A leucine on one of the target's helices lay at the middle of this site, with side chains from two binder helices gathered around it. The target was a DUF4375 domain-containing protein from Pseudomonas, possibly a single domain of it, and the binder was a 63-residue minibinder.

Target sequence: MSTNHRTRMRDQAESVRLLLGDGQPLDADQSGLSANVREMVRESLSRHEALTAVFSELDRVGVGLTVKHWSGNQWAIFLPDASSPGKFRYQVFMANGWVSHFTFQTLDEAVSDAFDSGFRTVAPPETLDQVASTVEWMKGCDRLELITQHNRGEISYSEMLDQFQQVDAKYASAA

Starting binder: RRRYSRGGRISEADAFLDLEDFMRAVNKPRGVREARRRLERALRQVSNPRIKAAIRSALANAR

This is the structural model for those sequences.
């Protein structure tokens, strides 16, 4: 039962906080921990704080919450799963189109999995609409259609490459 | 003599990594049994009392 998901995450942070002593910053004299281990603890607590902030935004935004990958070039949007009523997914997208999606029993599980995969910075919920309104997205969609036709055997690899050049020309003039 | 740098002891870093692995395993459906065994071993082998307390807390919370 995943109704305890947030309680587990909170309890885990509290277990790590025991290394701080009475809530003070890590102190070499009191902790007995090496500098490397103190940094590992700091990073762990920072991750827990970041996840807590994402859950706070999930409570405010709900479905449609969007988070950015640390690489800076991908986002995840949290949605109901159209194929599995009552379940949830996050869909990964880039400036030039969709990448993948993953389905979970709850939004909390989806958010936690996306966070573990690097999607940790809250982005405006309008991000998908803004990205999907660009030339780069439309060009990427046209290219993906050609890849799909090639994968189905409808065009050759050479024909696909020729048509990529035509897509590039189409969107260069529309700039 | 460096008795605690050998023979049945682990470093604070290794114990903390075992704690982190266990905390991740509890959030996933698989691997928690092995991660629990490793953490219980780490509890016996690490000397630092604050790490021991953190490990005990994590094990108690993950019933």
């Amino acid at each position: 039962m995943s109704t305890n998901h947030r309680t587990r995450m909170r309890d885990q942070a509290e277990s790590v906080r025991l290394l701080l002593g009475d809530g003070q910053p890590l102190d070499a004299d009191q902790s007995g921990l090496s500098a490397n281990v103190r940094e590992m603890v700091r990073e762990s607590l920072s991750r827990h704080e970041a996840l807590t902030a994402v859950f706070s935004e999930l409570d405010r935004v709900g479905v449609g919450l969007t988070v950015k990958h640390w690489s800076g070039n991908q986002w995840a949007i949290f949605l109901p799963d159209a194929s599995s009523p009552g379940k949830f997914r996050y869909q990964v997208f880039m400036a030039n189109g969709w990448v993948s999606h993953f389905t979970f029993q709850t939004l909390d599980e989806a958010v936690s999995d996306a966070f573990d995969s690097g999607f940790r910075t809250v982005a405006p919920p309008e991000t998908l609409d803004q990205v999907a309104s660009t030339v780069e997205w439309m060009k990427g969609c046209d290219r993906l259609e050609l890849i799909t036709q090639h994968n189905r055997g409808e065009i050759s690899y050479s024909e696909m490459l020729d048509q990529f050049q035509q897509v590039d020309a189409k969107y260069a003039s529309a700039a | 003599r460096r008795r605690y740098s050998r023979g049945g002891r682990i470093s604070e870093a290794d114990a903390f990594l075992d704690l982190e692995d266990f905390m991740r395993a509890v959030n996933k459906p698989r691997g928690v049994r092995e991660a629990r065994r490793r953490l219980e071993r780490a509890l016996r082998q690490v000397s630092n009392p604050r790490i021991k307390a953190a490990i005990r807390s994590a094990l108690a919370n993950a019933r």

That leucine, L19, belonged to a greasy patch with the target's V16, L33, M40 and V41, bordered by polar residues. The binder met it with helices 1 and 3. Every structure and binding outcome here was computed, not measured.

## Trial 1: F16Y

Binder F16, in helix 1, rested against target V16, L19, M40, V41 and S44. With tyrosine there, the binder's hold was predicted to loosen. No reliable pose emerged, but the added hydroxyl may have been costly to bury in such oily surroundings.

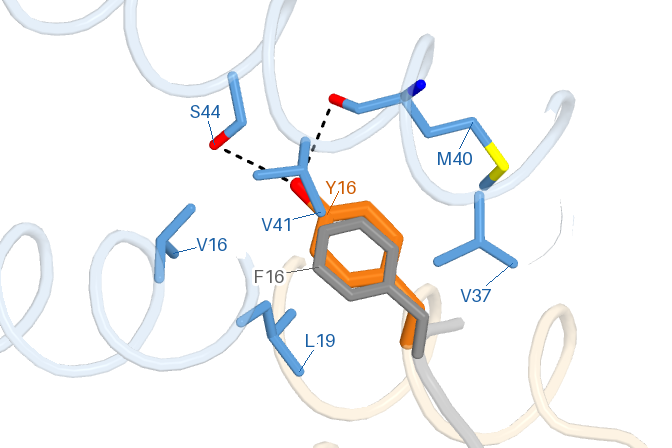
F16Y near target V16, L19, M40 and V41, with the old side chain gray, the new one orange and target residues blue. These views use one predicted model apiece and draw its polar contacts as dashes; a bond that most other predictions lack is treated as absent in the text.

## Trial 2: M23L

Binder M23, in helix 1, touched target Q12 and V16 and made a backbone hydrogen bond to Q12. Calculations indicated that M23L disfavored complex formation. The variant could not be placed with confidence, so its contacts offered no explanation.

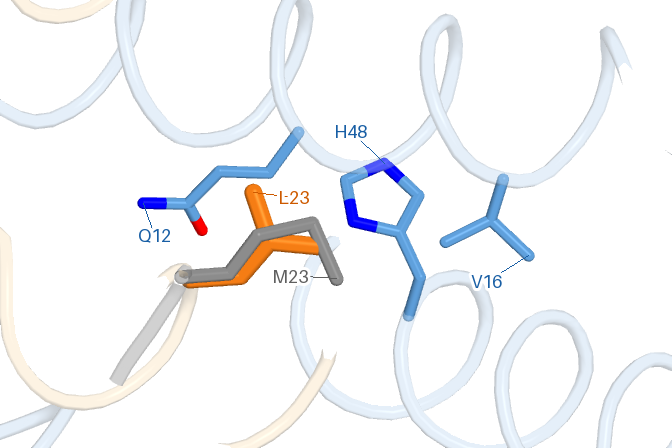
M23L beside target Q12 and V16.

## Trial 3: F16I

Here isoleucine was examined in place of binder F16, the ring lying among target V16, L19, M40 and V41. Predicted binding was diminished, and the pose was uncertain. Being hydrophobic was apparently not enough: a shorter, branched side chain probably could not fill the ring's space.

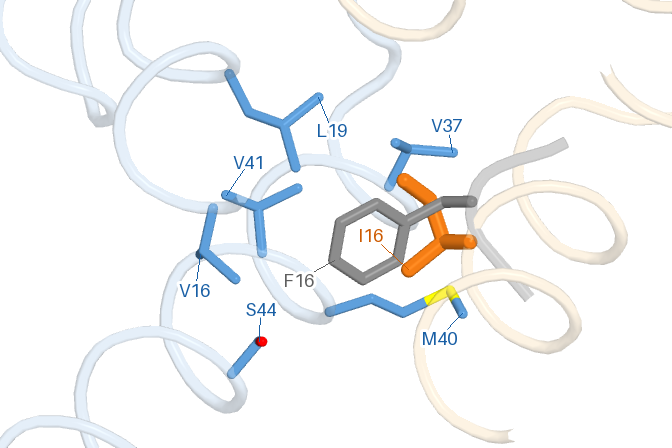
F16I among target V16, L19, M40 and V41.

## Trial 4: R50W

Binder R50, in helix 3, hydrogen-bonded to the backbone of target L19 and Q30 and leaned on L19 and S31. In the R50W variant, the modelled hold was essentially unchanged. Tryptophan touched only S31, and binder N48 lost its bond to target G32, suggesting that these hydrogen bonds were dispensable.

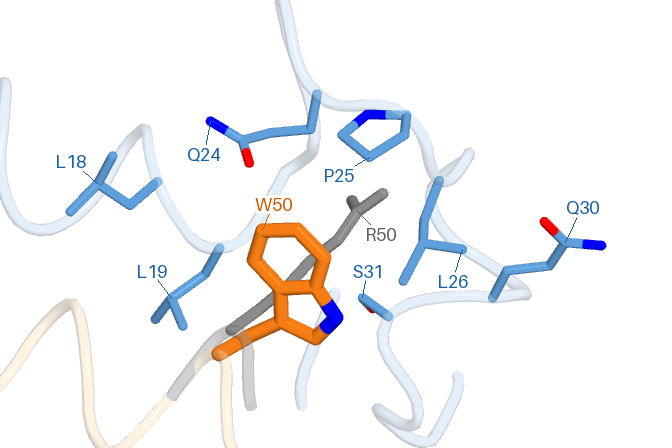
R50W near target L19, Q30 and S31.

## Trial 5: E12D

Binder E12, in helix 1, lay against target L33. For the binder carrying E12D, predicted association was favored over the starting design, and the swap was kept. Aspartate only grazed target G32, L33 and V37, while binder K28 lost its salt bridge to target D116 and binder R50 stopped packing against L19. Shortening the side chain perhaps withdrew a charge from a greasy surface.

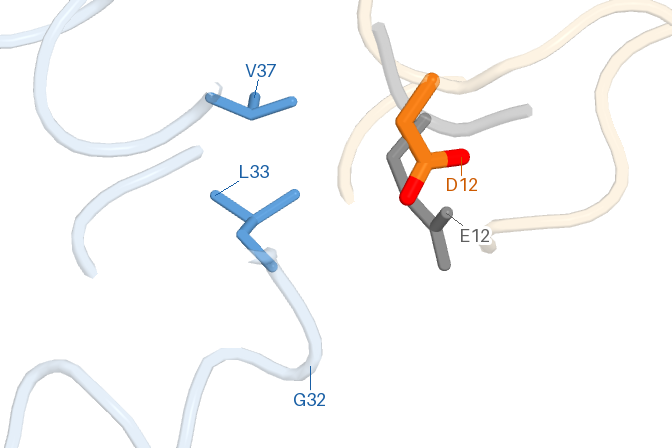
E12D near target G32, L33 and V37.

## Trial 6: A54W

Binder A54, in helix 3, sat against target L19. By the calculations, A54W likely disfavored complex formation, and heavily. No dependable pose was found. Alanine probably let the helix approach L19 closely, leaving no room for tryptophan.

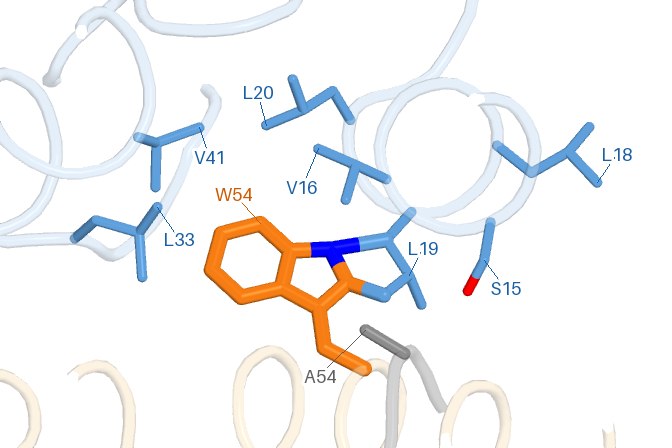
A54W facing target S15, V16, L18 and L19.

## Trial 7: M23I, V26I and N61E

In helix 1, binder M23 contacted target Q12 and V16, and binder V26 touched R8. In helix 3, binder N61 touched target D11 and hydrogen-bonded to S15. With M23I, V26I and N61E present, the hold was predicted to loosen sharply.

Both isoleucines packed against target Q12, and the contacts these positions had made with V16 and R8 disappeared. Binder E61 lost the S15 bond and stayed against D11, where like charges may have repelled. No single swap could be blamed.

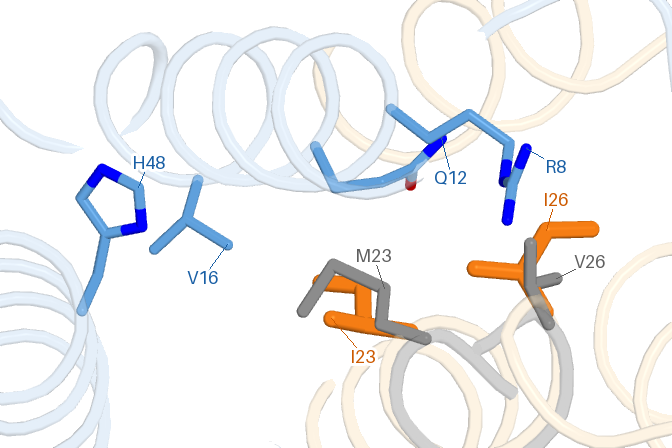
M23I and V26I near target R8, Q12 and V16.

## Trial 8: I51F

Binder I51, in helix 3, packed against target L19 and L33. Calculations indicated that I51F was about neutral toward complex formation, so it was not adopted here. The ring kept both contacts and reached target V37, while binder N48 lost its bond to target G32. The patch seemed to accept either hydrophobic shape.

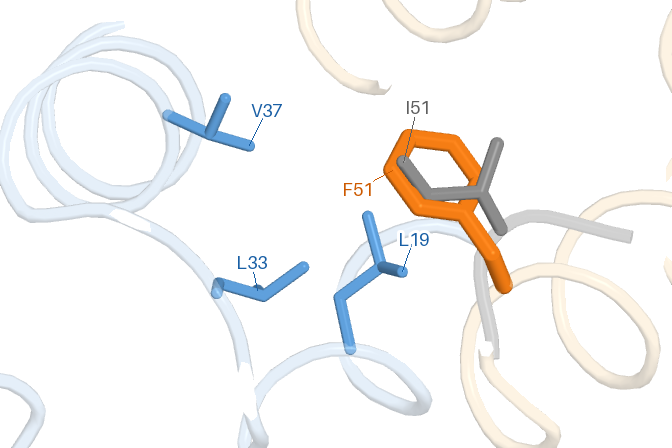
I51F against target L19, L33 and V37.

## Trial 9: A13E

Here glutamate replaced binder A13, a helix 1 residue touching target M40. Predicted binding was largely unaffected, and alanine stayed. Glutamate hydrogen-bonded to target S34 and N36 and lay along V37 and M40. Such bonds may only have repaid the cost of shedding water.

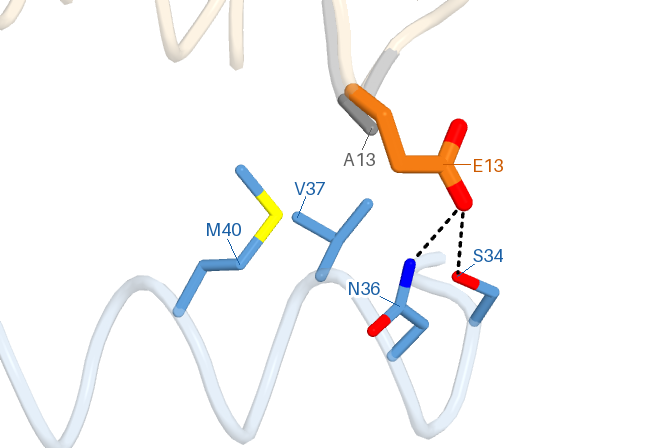
A13E near target S34, N36, V37 and M40.

## Trial 10: A13E, M23F and I51F

Binder A13 touched target M40, binder M23 met Q12 and V16, and binder I51 met L19 and L33. In the variant combining A13E, M23F and I51F, the computed hold was stronger, and all three were carried forward.

Binder E13 bonded to target N36, F23 covered Q12 and V16, and F51 packed against L19 and V37. Binder N27 also gained a hydrogen bond to Q12. Since A13E and I51F had each been neutral, the new ring at 23 might have helped, but it was never tried alone and the swaps may have cooperated.

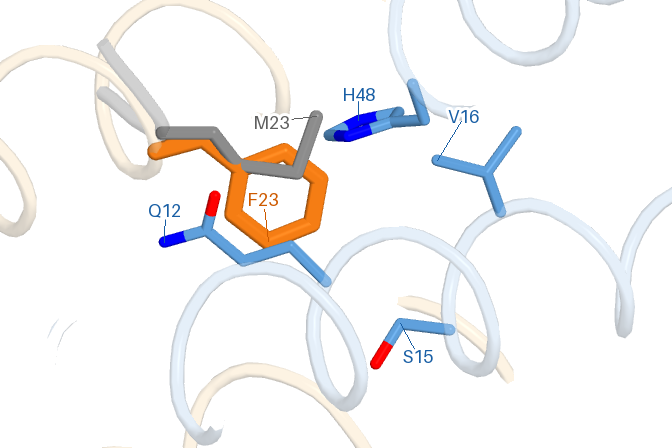
M23F beside target Q12, S15 and V16.

## Trial 11: A58M

Binder A58, in helix 3, made a backbone hydrogen bond to target S15. With A58M, predicted association was disfavored relative to the best design so far. Methionine kept that bond and packed against target Q12 and S15, but binder F23 lost V16 and binder N27 lost its Q12 bond. The longer side chain probably crowded its neighbors.

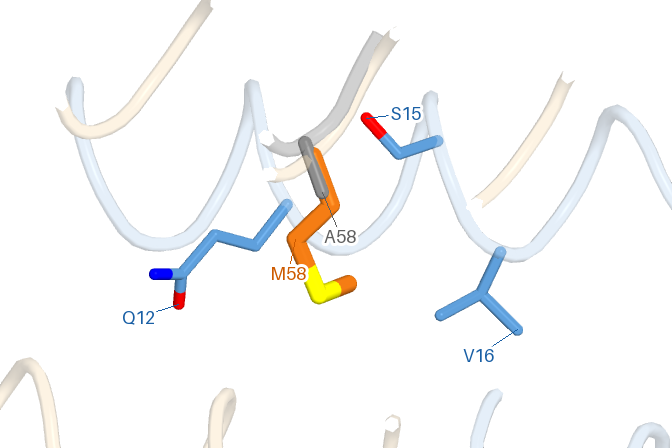
A58M near target Q12, S15 and V16.

## Trial 12: L17A

Binder L17, in helix 1, rested on target M40. According to the modelling, L17A likely disfavored complex formation by a wide margin. Alanine made no lasting target contact, and binder K28 lost its salt bridge to target D116. Leucine had probably helped shield M40 beside binder F16.

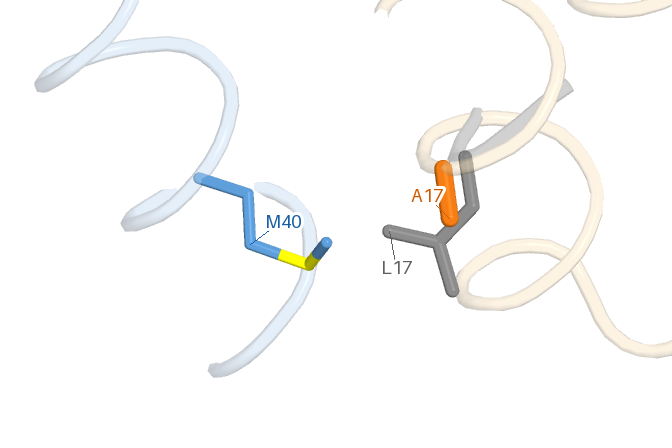
L17A opposite target M40.

## Trial 13: S47R

Binder S47, in a loop, had no persistent contact with the target. With arginine present, the grip was expected to stay about the same. Arginine found no steady partner either, presumably remaining in solvent, and serine was retained.

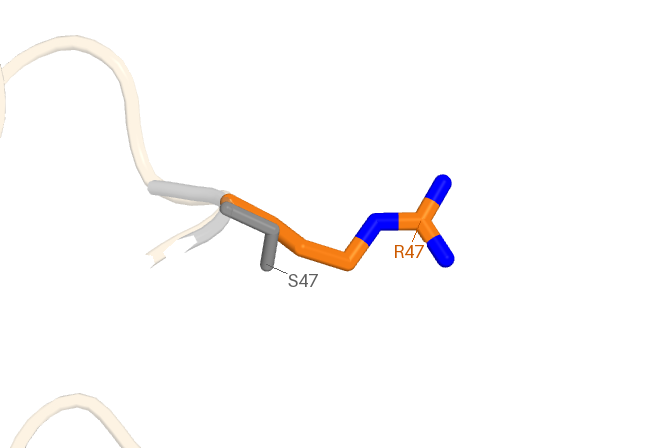
S47R, with no target residue close enough to be drawn.

## Trial 14: P29G

Binder P29, in the loop after helix 1, also lacked steady target contact. Calculations indicated that P29G favored complex formation, and it joined the best design so far. Glycine made no steady contact itself, though distant binder N48 regained its bond to the backbone of target G32. A more flexible loop may have let the helices settle, but the contacts did not establish a cause.

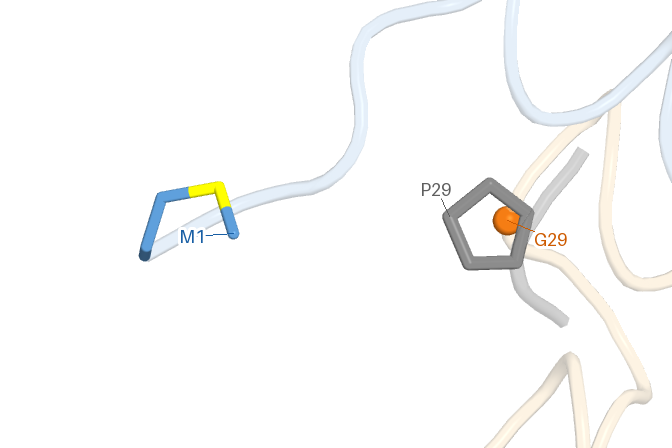
P29G with target M1.

## Trial 15: F16N, L17N and P49S

Here F16N, L17N and P49S were examined together. Binder F16 had packed against target L19, M40 and V41, and binder L17 against M40, while P49, in helix 3, had no regular partner. Predicted binding was greatly diminished, with no trustworthy pose. Polar amides facing the greasy patch were the likely cause, consistent with earlier swaps at 16 and 17, although P49S could have contributed.

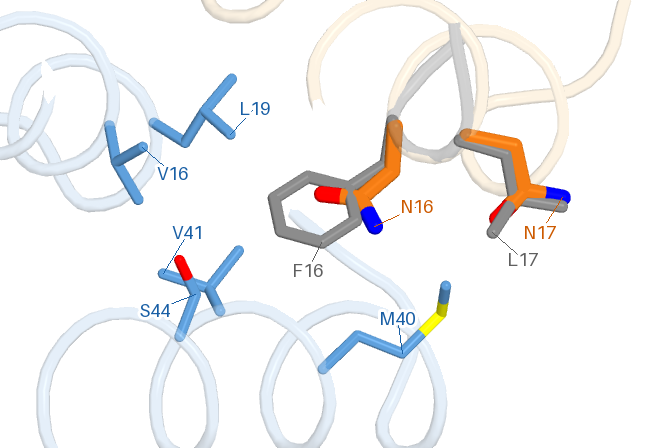
F16N and L17N near target L19, M40 and V41, with the variant laid onto the earlier design's pose.

## Trial 16: E13L

Binder E13 hydrogen-bonded to target N36 and touched V37. In the E13L variant, the modelled hold was little changed, and glutamate stayed. Leucine packed against target M40 while binder L17 lost that contact, so one leucine may simply have stood in for another.

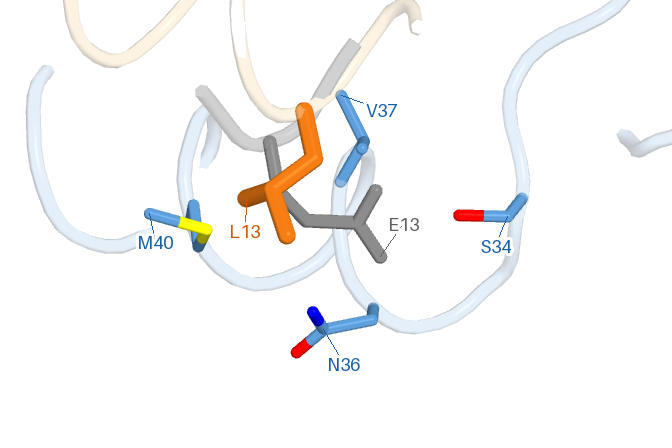
E13L near target N36, V37 and M40.

## Trial 17: F23L

Binder F23 lay over target Q12 and V16. For the binder carrying F23L, predicted association was on par with the best design so far, and phenylalanine stayed. Leucine lost V16 but touched Q12 and made a backbone hydrogen bond to it. The ring thus seemed unnecessary. Because leucine had fared worse than methionine in the starting design, the preference here probably depended on the surrounding sequence.

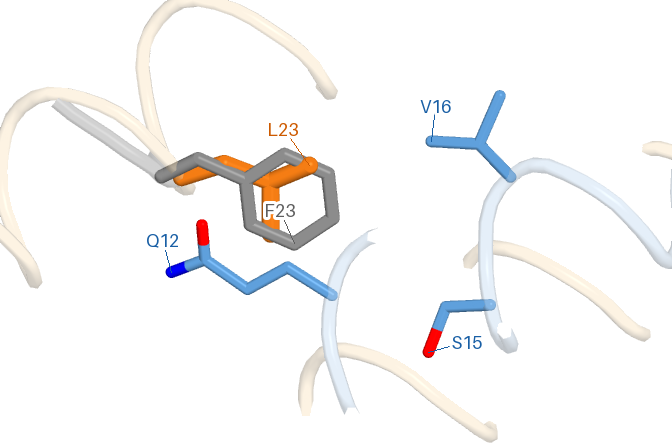
F23L beside target Q12, S15 and V16.

## What the target wanted

The best design came from trial 14 and carried E12D, A13E, M23F, P29G and I51F. It was predicted to bind far better than the start, with a confidently modelled interface.

Final binder: RRRYSRGGRISDEDAFLDLEDFFRAVNKGRGVREARRRLERALRQVSNPRFKAAIRSALANAR

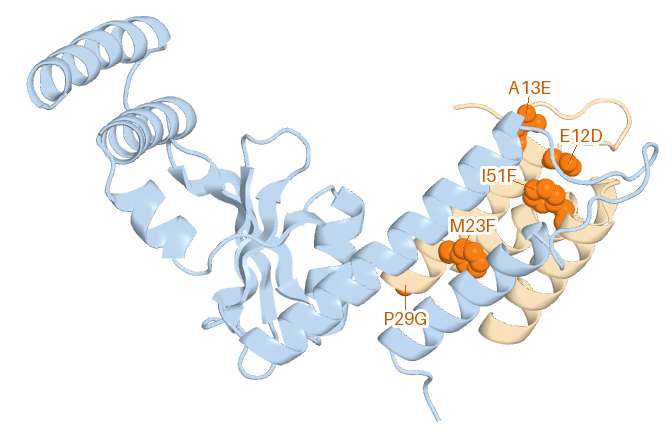
The final complex, with the target pale blue, the binder pale orange and side chains that differ from the start as orange spheres.

The predictions favored a hydrophobic center: binder F16 against target L19, M40 and V41, binder L17 beside M40, and isoleucine or phenylalanine at 51 over L19 and L33. They favored alanine at binder 54 and 58, close to target L19 and S15, along with aspartate over glutamate at 12 and glycine over proline at 29. Binder 23, over target Q12, suited phenylalanine or leucine in the final setting, while 13, 47 and 50 tolerated the swaps tried.

Polar contacts bordered this center, though their value went untested: binder E20 with target S44 and R47, binder K28 with D113, and binder S57 with S15. The predictions argued against replacing the ring at binder 16, trimming 17, adding bulk at 54 or 58 and, less certainly, placing an acid beside target D11.